# Supplementary Note: Sequential Mutations in a Minibinder Against dCTP Deaminase dUTPase

Gly13 of the target had no side chain to offer a partner, so a binder could reach it only through its backbone or by close packing. It lay in a loop with Leu12, Asn14 and Ser15. Around that loop were a helical stretch (Tyr9 to Arg11), strand residues including Ile16, Ile17, Asp19, Tyr80, Glu82 and Thr83, and the nearby Pro20, Phe21, Gln84, Arg115 and Tyr117. The site therefore mixed exposed backbone, nonpolar patches and two acids, Asp19 and Glu82.

The target was dCTP deaminase dUTPase, with this sequence: MILTGDAIYKRLGNSIIIDPFDFNKLNPNSYNLTLNNKLLVYNKQKLDMKINNDYHIVEIPEEGLLLEPGRIYLGRTNEYTETQNLVPMLEGRSSHGRLGLFVHVSAGFGDIGFRGYWTLELSCVQPIVIYPNIDICQIYYHTIIGEVLTKYQGKYQDSQDVITSQIYQELFSK

The binder was a 79-residue minibinder, which began as: QEFNPKFFARQMSRFLKRQGPDSGVDAEEFGKLLVKLLENGKSEEEIEKALRKFFKEQGGSEELFEEFMQYYRQIRENQ

Every structure and every verdict on binding below was computed; none was measured in an experiment. Each trial was compared with the baseline, meaning the best design so far.

## 1. Trial 1: Phe15Tyr

Phe15 sat on the binder's first helix. For Phe15Tyr, the predicted outcome was a loss of affinity, and the baseline was unchanged. Phe15 had made only slight contact with target Asp19, and Tyr15 did the same. Elsewhere, the binder's Phe7 lost its packing on Gly13, and its Gln74 lost Phe21. The added hydroxyl brought polarity without a new partner, which may have been a cost, though the contacts explain the result only in part.

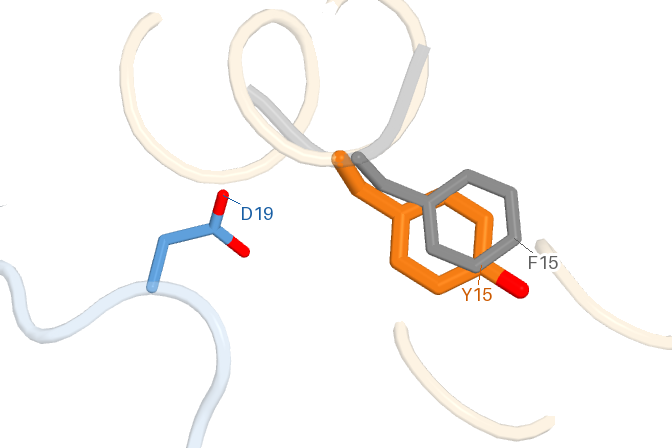
Close-up of Phe15Tyr near target Asp19, with the old side chain in gray, the new one in orange and the target residue in blue. Each close-up shows one of several predicted models, with close polar atoms joined by dashes; the description keeps to bonds found in a majority of the models.

## 2. Trial 2: Phe7Gln

Phe7 also lay on helix 1. Once Phe7Gln was made, the predicted interaction with the target was severely undermined, and the mutation was dropped. In the baseline, the Phe7 ring packed across Gly13, Asn14, Ser15, Ile16, Ile17, Glu82, Thr83 and Gln84 of the target. With Gln7, the prediction gave no trustworthy placement of the binder. A likely reason is that a polar side chain was a poor substitute for a nonpolar one on a surface that included two isoleucines.

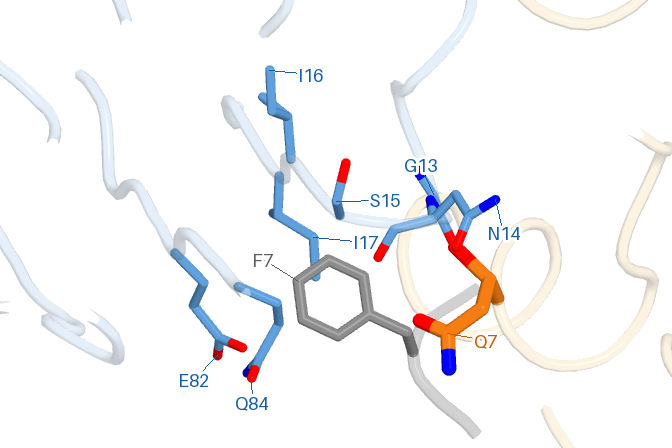
Close-up of Phe7Gln with target residues Gly13, Asn14, Ser15, Ile16, Ile17, Glu82 and Gln84.

## 3. Trial 3: Phe7Met, Lys17Ile, Gln74Met and Ile75Leu

Two of these mutations fell on helix 1 and two, at positions 74 and 75, on helix 4. According to the prediction, the four together made the binder better at holding the target, and all were carried into a new baseline.

Met7 packed on Asn14, Ser15, Ile17 and Gln84, a smaller set than Phe7 had covered. Gln74 had packed on Phe21, whereas Met74 touched Tyr9 and Phe21 only lightly. Leu75 kept the packing of Ile75 on Leu12, and position 17 had no steady target contact before or after. Elsewhere, the Gln1 side chain gained a hydrogen bond to the backbone of Lys10, Asn4 packed on Asn14 in place of its own backbone hydrogen bond there, and Arg10 gained a hydrogen bond to Tyr80. Arg18 lost its packing on Asp19.

The new side chains were all nonpolar, which may have suited the greasy parts of the site, but the trial could not say which mutation mattered.

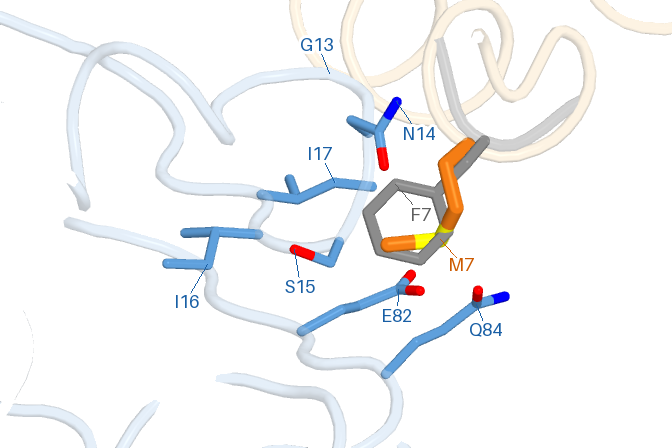
Close-up of Phe7Met with target residues Gly13, Asn14, Ser15, Ile16, Ile17, Glu82 and Gln84.

## 4. Trial 4: Asn4Asp, Gln11Asn, Leu75Ser and Gln79Leu

These mutations touched both terminal loops and both contacting helices. Carrying all four, the binder was probably a far weaker one than the baseline, which stayed in place.

Before the change, the Asn4 side chain hydrogen-bonded to the backbone of Asn14 and to Gln84, and also packed on Asn14. Gln11 packed on Gly13 and Ile17 and hydrogen-bonded to the backbone of Ile18. Leu75 packed on Leu12, and the Gln79 side chain hydrogen-bonded to the backbone of Leu12. No reliable arrangement was predicted for the variant, so none of these contacts could be counted on. Leucine at 79 cannot hydrogen-bond through its side chain, which may have contributed, but the four effects were not separated.

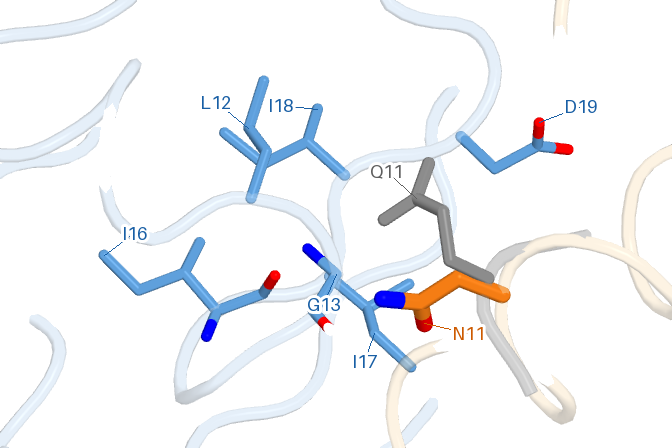
Close-up of Gln11Asn, laid onto the earlier design's pose, with target residues Leu12, Gly13, Ile16, Ile17, Ile18 and Asp19.

## 5. Trial 5: Phe8Leu and Tyr71Leu

Position 8 was on helix 1 and position 71 on helix 4. For this pair, the predicted outcome was a gain of affinity, and both mutations joined the baseline.

Phe8 had packed on Gly13 and shared a backbone-to-backbone hydrogen bond with it; Leu8 kept the hydrogen bond but not the packing. Tyr71 had hydrogen-bonded to Asp19, while Leu71 had no steady target contact. Gains appeared elsewhere: Met7 packed on Ile16, the Gln11 side chain hydrogen-bonded to the backbone of Gly13, and Arg18 packed on Asp19. Asn78 lost its packing on Tyr9, and Gln79 its hydrogen bond to the backbone of Leu12.

The mutated positions themselves lost contacts, so any benefit may have come through the neighbors. The contacts do not settle the matter, nor do they divide credit between the two leucines.

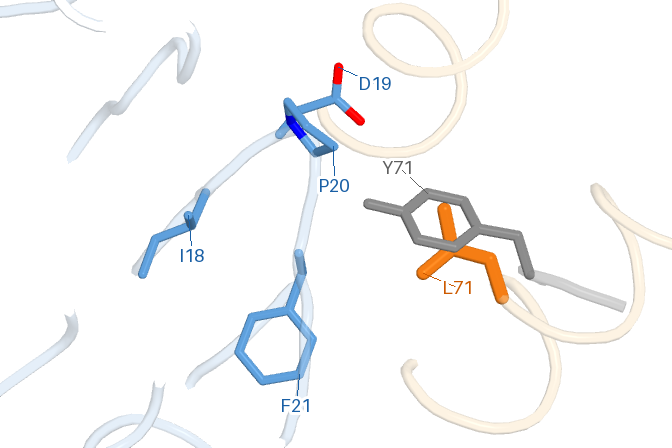
Close-up of Tyr71Leu with target residues Ile18, Asp19, Pro20 and Phe21.

## 6. Trial 6: Asn4Thr and Gln11Met

One mutation was in the N-terminal loop and the other on helix 1. Once both were made, the predicted interaction with the target was badly undermined, and neither was kept.

Thr4 hydrogen-bonded to Asn14 through both its backbone and its side chain, but the Asn4 contact with Gln84 was gone, as was the packing on Asn14. Met11 still packed on Ile17 and added Leu12, yet gave up the side-chain hydrogen bonds of Gln11 to the backbones of Gly13 and Ile18. Losing an amide at position 11 may have left exposed target backbone unsatisfied, although the threonine could equally have been to blame.

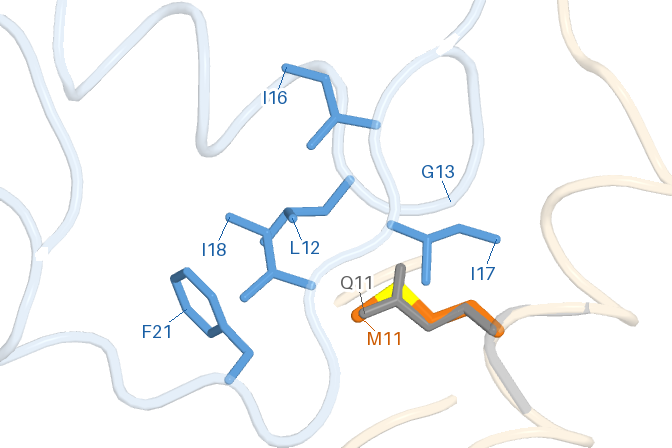
Close-up of Gln11Met with target residues Leu12, Gly13, Ile16, Ile17, Ile18 and Phe21.

## 7. Trial 7: Asn78Ser

Asn78 sat near the end of helix 4. According to the prediction, Asn78Ser made the binder much worse at holding the target, so the baseline stood. The Asn78 side chain had hydrogen-bonded to the backbones of Tyr9 and Leu12 and packed on Lys10. With Ser78, the modelling no longer produced a dependable pose. Serine is shorter and lacks the amide, so it probably could not replace both hydrogen bonds. As a single mutation, this pointed directly at position 78.

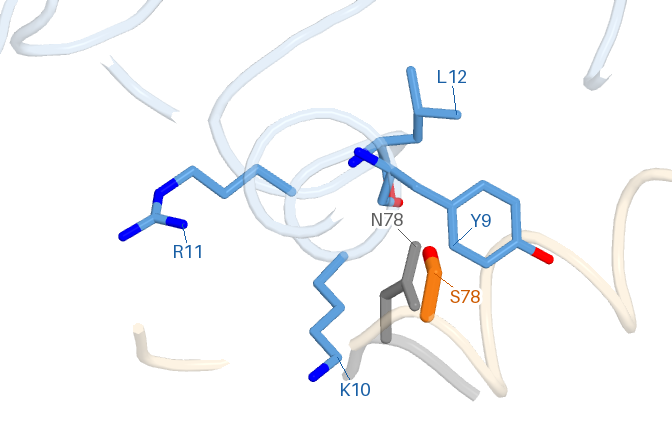
Close-up of Asn78Ser, laid onto the earlier design's pose, with target residues Tyr9, Lys10, Arg11 and Leu12.

## 8. Trial 8: Gln1His, Arg10Tyr, Arg14Phe and Gln79Glu

Two terminal residues and two helix 1 arginines changed together. Carrying these mutations, the binder was probably much weaker than the baseline, and all four were set aside.

Gln1 had hydrogen-bonded to the backbone of Lys10 and packed on Arg11 and Asn14. Arg10 had formed a salt bridge with Glu82 and packed on it. Arg14 had packed on Asp19 and Tyr80 and hydrogen-bonded to Tyr117, while Gln79 had hydrogen-bonded to Asn14 and to the backbone of Gly13. The variant's placement on the target was too uncertain to interpret. Removing two positive charges beside Glu82 and Asp19 is a plausible cause, but the other two mutations cannot be excluded.

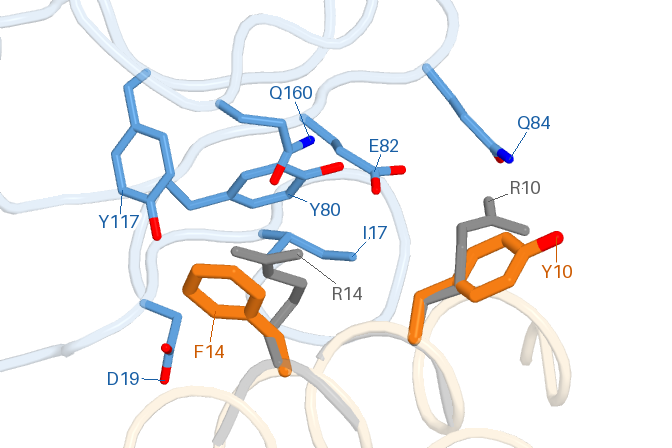
Close-up of Arg10Tyr and Arg14Phe, laid onto the earlier design's pose, with target residues Ile17, Asp19, Tyr80, Glu82, Gln84, Tyr117 and Gln160.

## 9. Trial 9: Asn4Asp and Arg10Leu

Here an amide became an acid in the N-terminal loop, and an arginine became a leucine on helix 1. For the pair, the predicted outcome was a large loss of affinity, and the baseline did not move. At stake were the Asn4 contacts with Asn14 and Gln84 and the Arg10 salt bridge with Glu82. The double mutant had no well-defined predicted position on the target. Leucine carries no charge to pair with Glu82, which may explain part of the loss; the share owed to Asp4 remained unknown.

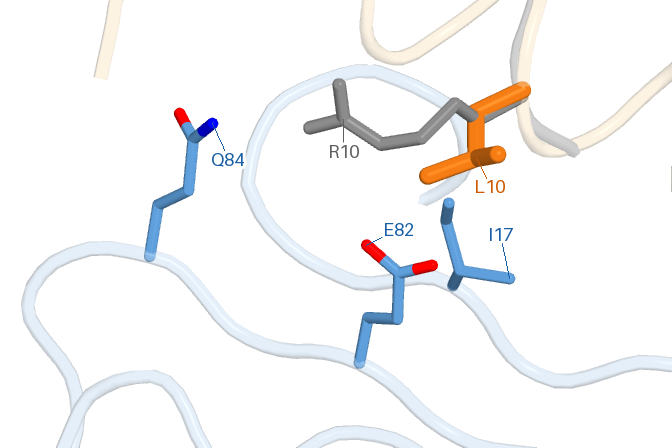
Close-up of Arg10Leu, laid onto the earlier design's pose, with target residues Ile17, Glu82 and Gln84.

## 10. Trial 10: Leu8Gln

This single mutation returned to position 8 on helix 1. Once Leu8Gln was made, the predicted interaction with the target was greatly undermined, and Leu8 was retained. Gln8 preserved the backbone hydrogen bond with Gly13 and even packed on that residue. Gln11 gained packing on Leu12, and Asn78 on Tyr9, but Gln11 and Gln79 both lost their side-chain hydrogen bonds to the backbone of Gly13. Those losses seem small beside the size of the drop. Position 8 may simply have disfavored a polar side chain.

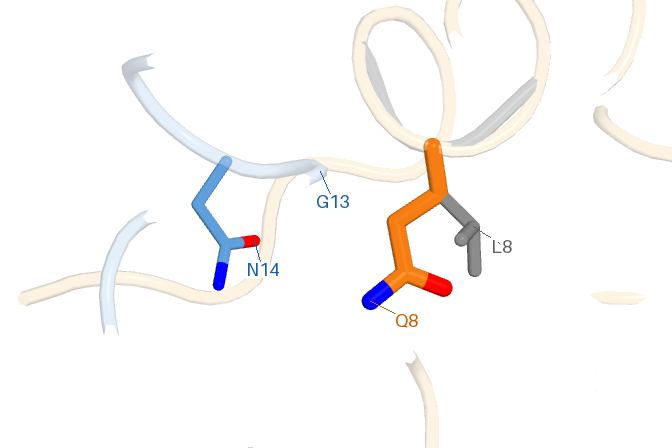
Close-up of Leu8Gln with target residues Gly13 and Asn14.

## 11. Trial 11: Gln11Asn

Gln11Asn, on helix 1, was now tried alone. According to the prediction, it made the binder better at holding the target, and Asn11 entered the baseline. The Asn11 side chain kept the hydrogen bond to the backbone of Gly13 and the packing on Ile17, added packing on Gly13, and gave up the hydrogen bond to the backbone of Ile18. Met7 also gained packing on Gly13 and Thr83. Asparagine retains the amide on a shorter side chain, which may have fitted more closely here.

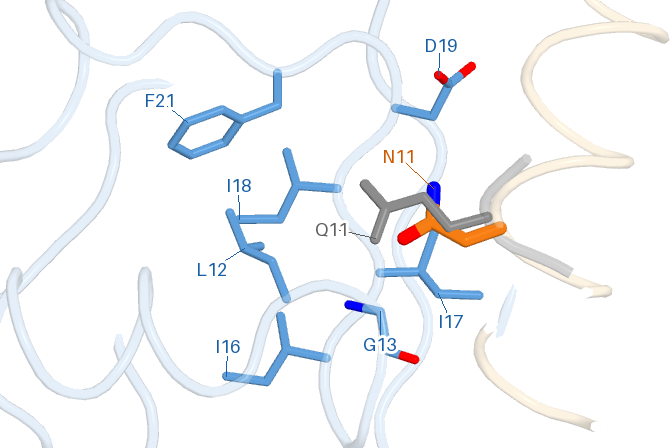
Close-up of Gln11Asn with target residues Leu12, Gly13, Ile16, Ile17, Ile18, Asp19 and Phe21.

## 12. Trial 12: Phe3Gln

Phe3 lay in the N-terminal loop. Carrying Phe3Gln, the binder was probably far weaker than the baseline, so Phe3 stayed. Phe3 had no steady contact with the target, yet with Gln3 the predicted pose ceased to be reliable. Target contacts therefore do not explain the result. The nonpolar ring may have served the binder's own structure, a role that a polar side chain would fill poorly.

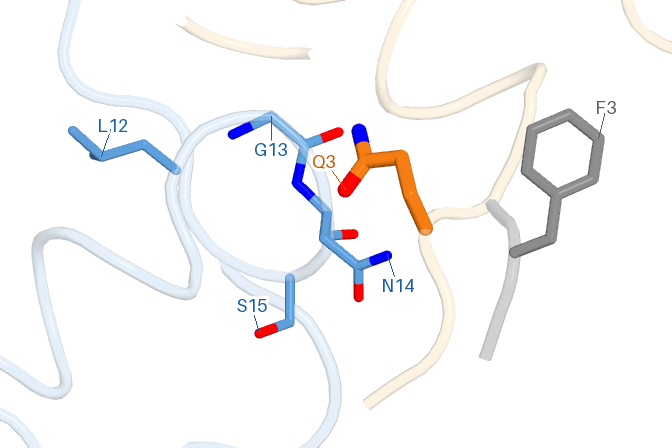
Close-up of Phe3Gln, laid onto the earlier design's pose, with target residues Leu12, Gly13, Asn14 and Ser15.

## 13. Trial 13: Phe3Leu

The same loop position was tested with a nonpolar side chain. For Phe3Leu, the predicted outcome was again a large loss of affinity, and the baseline was kept. Leu3, like Phe3, had no steady target contact, but Met7 lost its packing on Gly13, Glu82 and Thr83. Leucine is nonpolar but not aromatic, so the ring itself may have mattered, perhaps by indirectly supporting the neighboring helix.

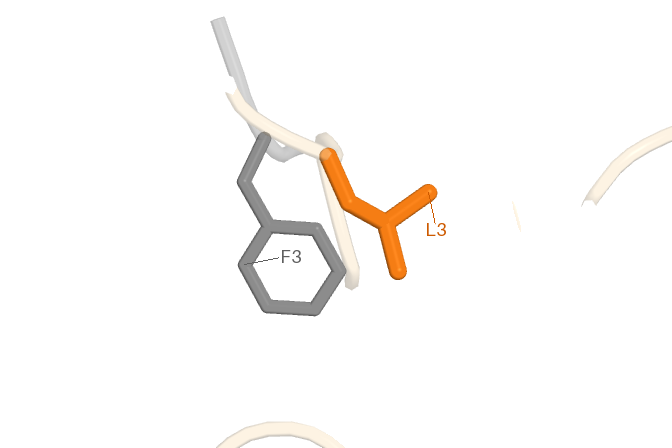
Close-up of Phe3Leu, with the old binder laid onto the new pose and no target residue close enough to be drawn.

## 14. Trial 14: Met7Phe, Asn11Gln, Met74Glu and Asn78Val

The first two mutations restored starting residues on helix 1, and the other two introduced new ones on helix 4. Once all four were made, the predicted interaction with the target was heavily undermined, and none was adopted.

Met7 had packed on the full set of residues once covered by Phe7, and Asn11 on Gly13 and Ile17, with a hydrogen bond to the Gly13 backbone. Met74 had packed on Tyr9 and Phe21, and Asn78 had held the backbones of Tyr9 and Leu12. The variant yielded no pose firm enough to read. Valine's side chain cannot form the hydrogen bonds of Asn78, a likely contributor, but the trial did not isolate it.

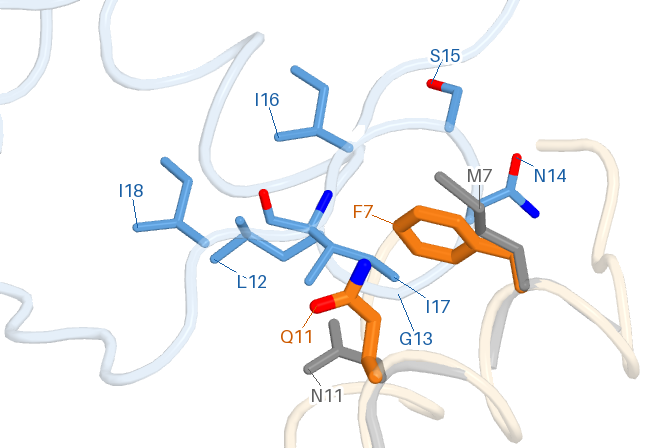
Close-up of Met7Phe and Asn11Gln, laid onto the earlier design's pose, with target residues Leu12, Gly13, Asn14, Ser15, Ile16, Ile17 and Ile18.

## 15. Trial 15: Glu2Gln, Arg10Ile, Arg14Lys and Gln79Asn

These mutations spanned the two terminal loops and helix 1. According to the prediction, they made the binder much worse at holding the target, and the baseline was left as it was.

Glu2 had used its backbone to hydrogen-bond to Asn14. Arg10 had formed a salt bridge with Glu82 and a hydrogen bond to Tyr80, despite the like charge of nearby Arg115. Arg14 had contacted Asp19, Tyr80 and Tyr117, and Gln79 had contacted Gly13 and Asn14. Confidence in the variant's pose was lost. Isoleucine could not pair with Glu82, which may have weighed most, but the mutations were not separated.

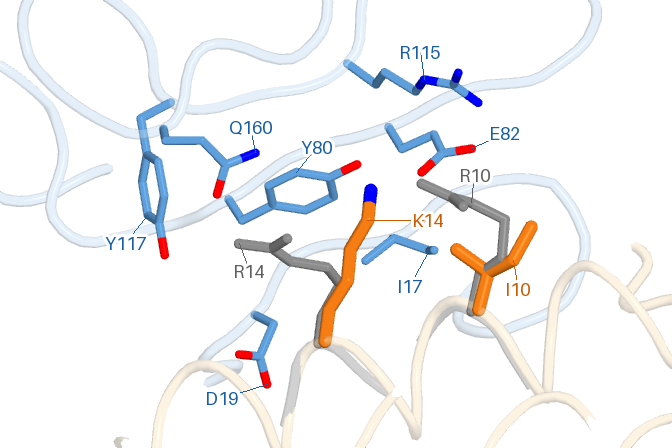
Close-up of Arg14Lys and Arg10Ile, laid onto the earlier design's pose, with target residues Ile17, Asp19, Tyr80, Glu82, Arg115, Tyr117 and Gln160.

## The final design

The best design was the baseline set in trial 11. It differed from the start by Phe7Met, Phe8Leu, Gln11Asn, Lys17Ile, Tyr71Leu, Gln74Met and Ile75Leu, and was predicted to bind far better than the starting design: QEFNPKMLARNMSRFLIRQGPDSGVDAEEFGKLLVKLLENGKSEEEIEKALRKFFKEQGGSEELFEEFMQLYRMLRENQ

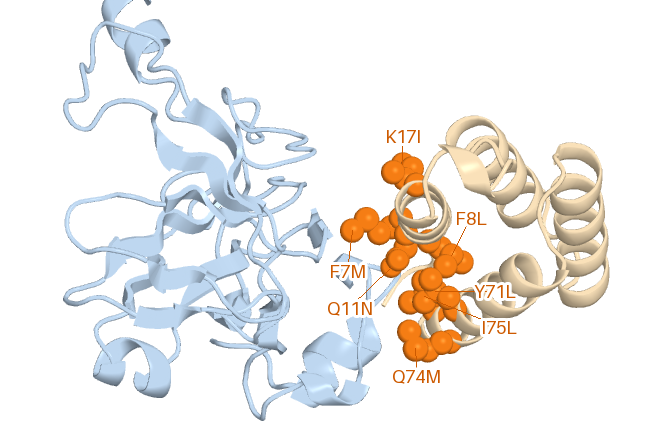
The whole final complex, with the target in pale blue, the binder in pale orange and the side chains that differ from the start as orange spheres.

## What this target wants from a binder

The predictions favor a nonpolar face on helix 1. Position 7 wanted a sizeable nonpolar side chain over Ile16, Ile17 and their neighbors; glutamine failed there alone, while the choice between methionine and phenylalanine was never isolated. Position 8 accepted leucine but not glutamine. Position 11 favored a short amide, with asparagine better than glutamine in a direct test.

Arginine was the safest choice at positions 10 and 14, facing Glu82, Asp19 and the nearby tyrosines. Every replacement tried there came in a losing group, so the case is consistent rather than proven. On helix 4, Asn78 should be kept for its hold on the backbones of Tyr9 and Leu12, since serine failed alone. Nonpolar side chains at 74 and 75 fit the predictions, though only grouped mutations tested them.

In the terminal loops, Asn4 and Gln79 are best left as amides, again on grouped evidence. Phe3 should stay aromatic even without steady target contact, because both single replacements failed. Above all, the predictions advise against polar side chains at positions 7 and 8, and against giving up the side-chain hydrogen bonds of Asn78.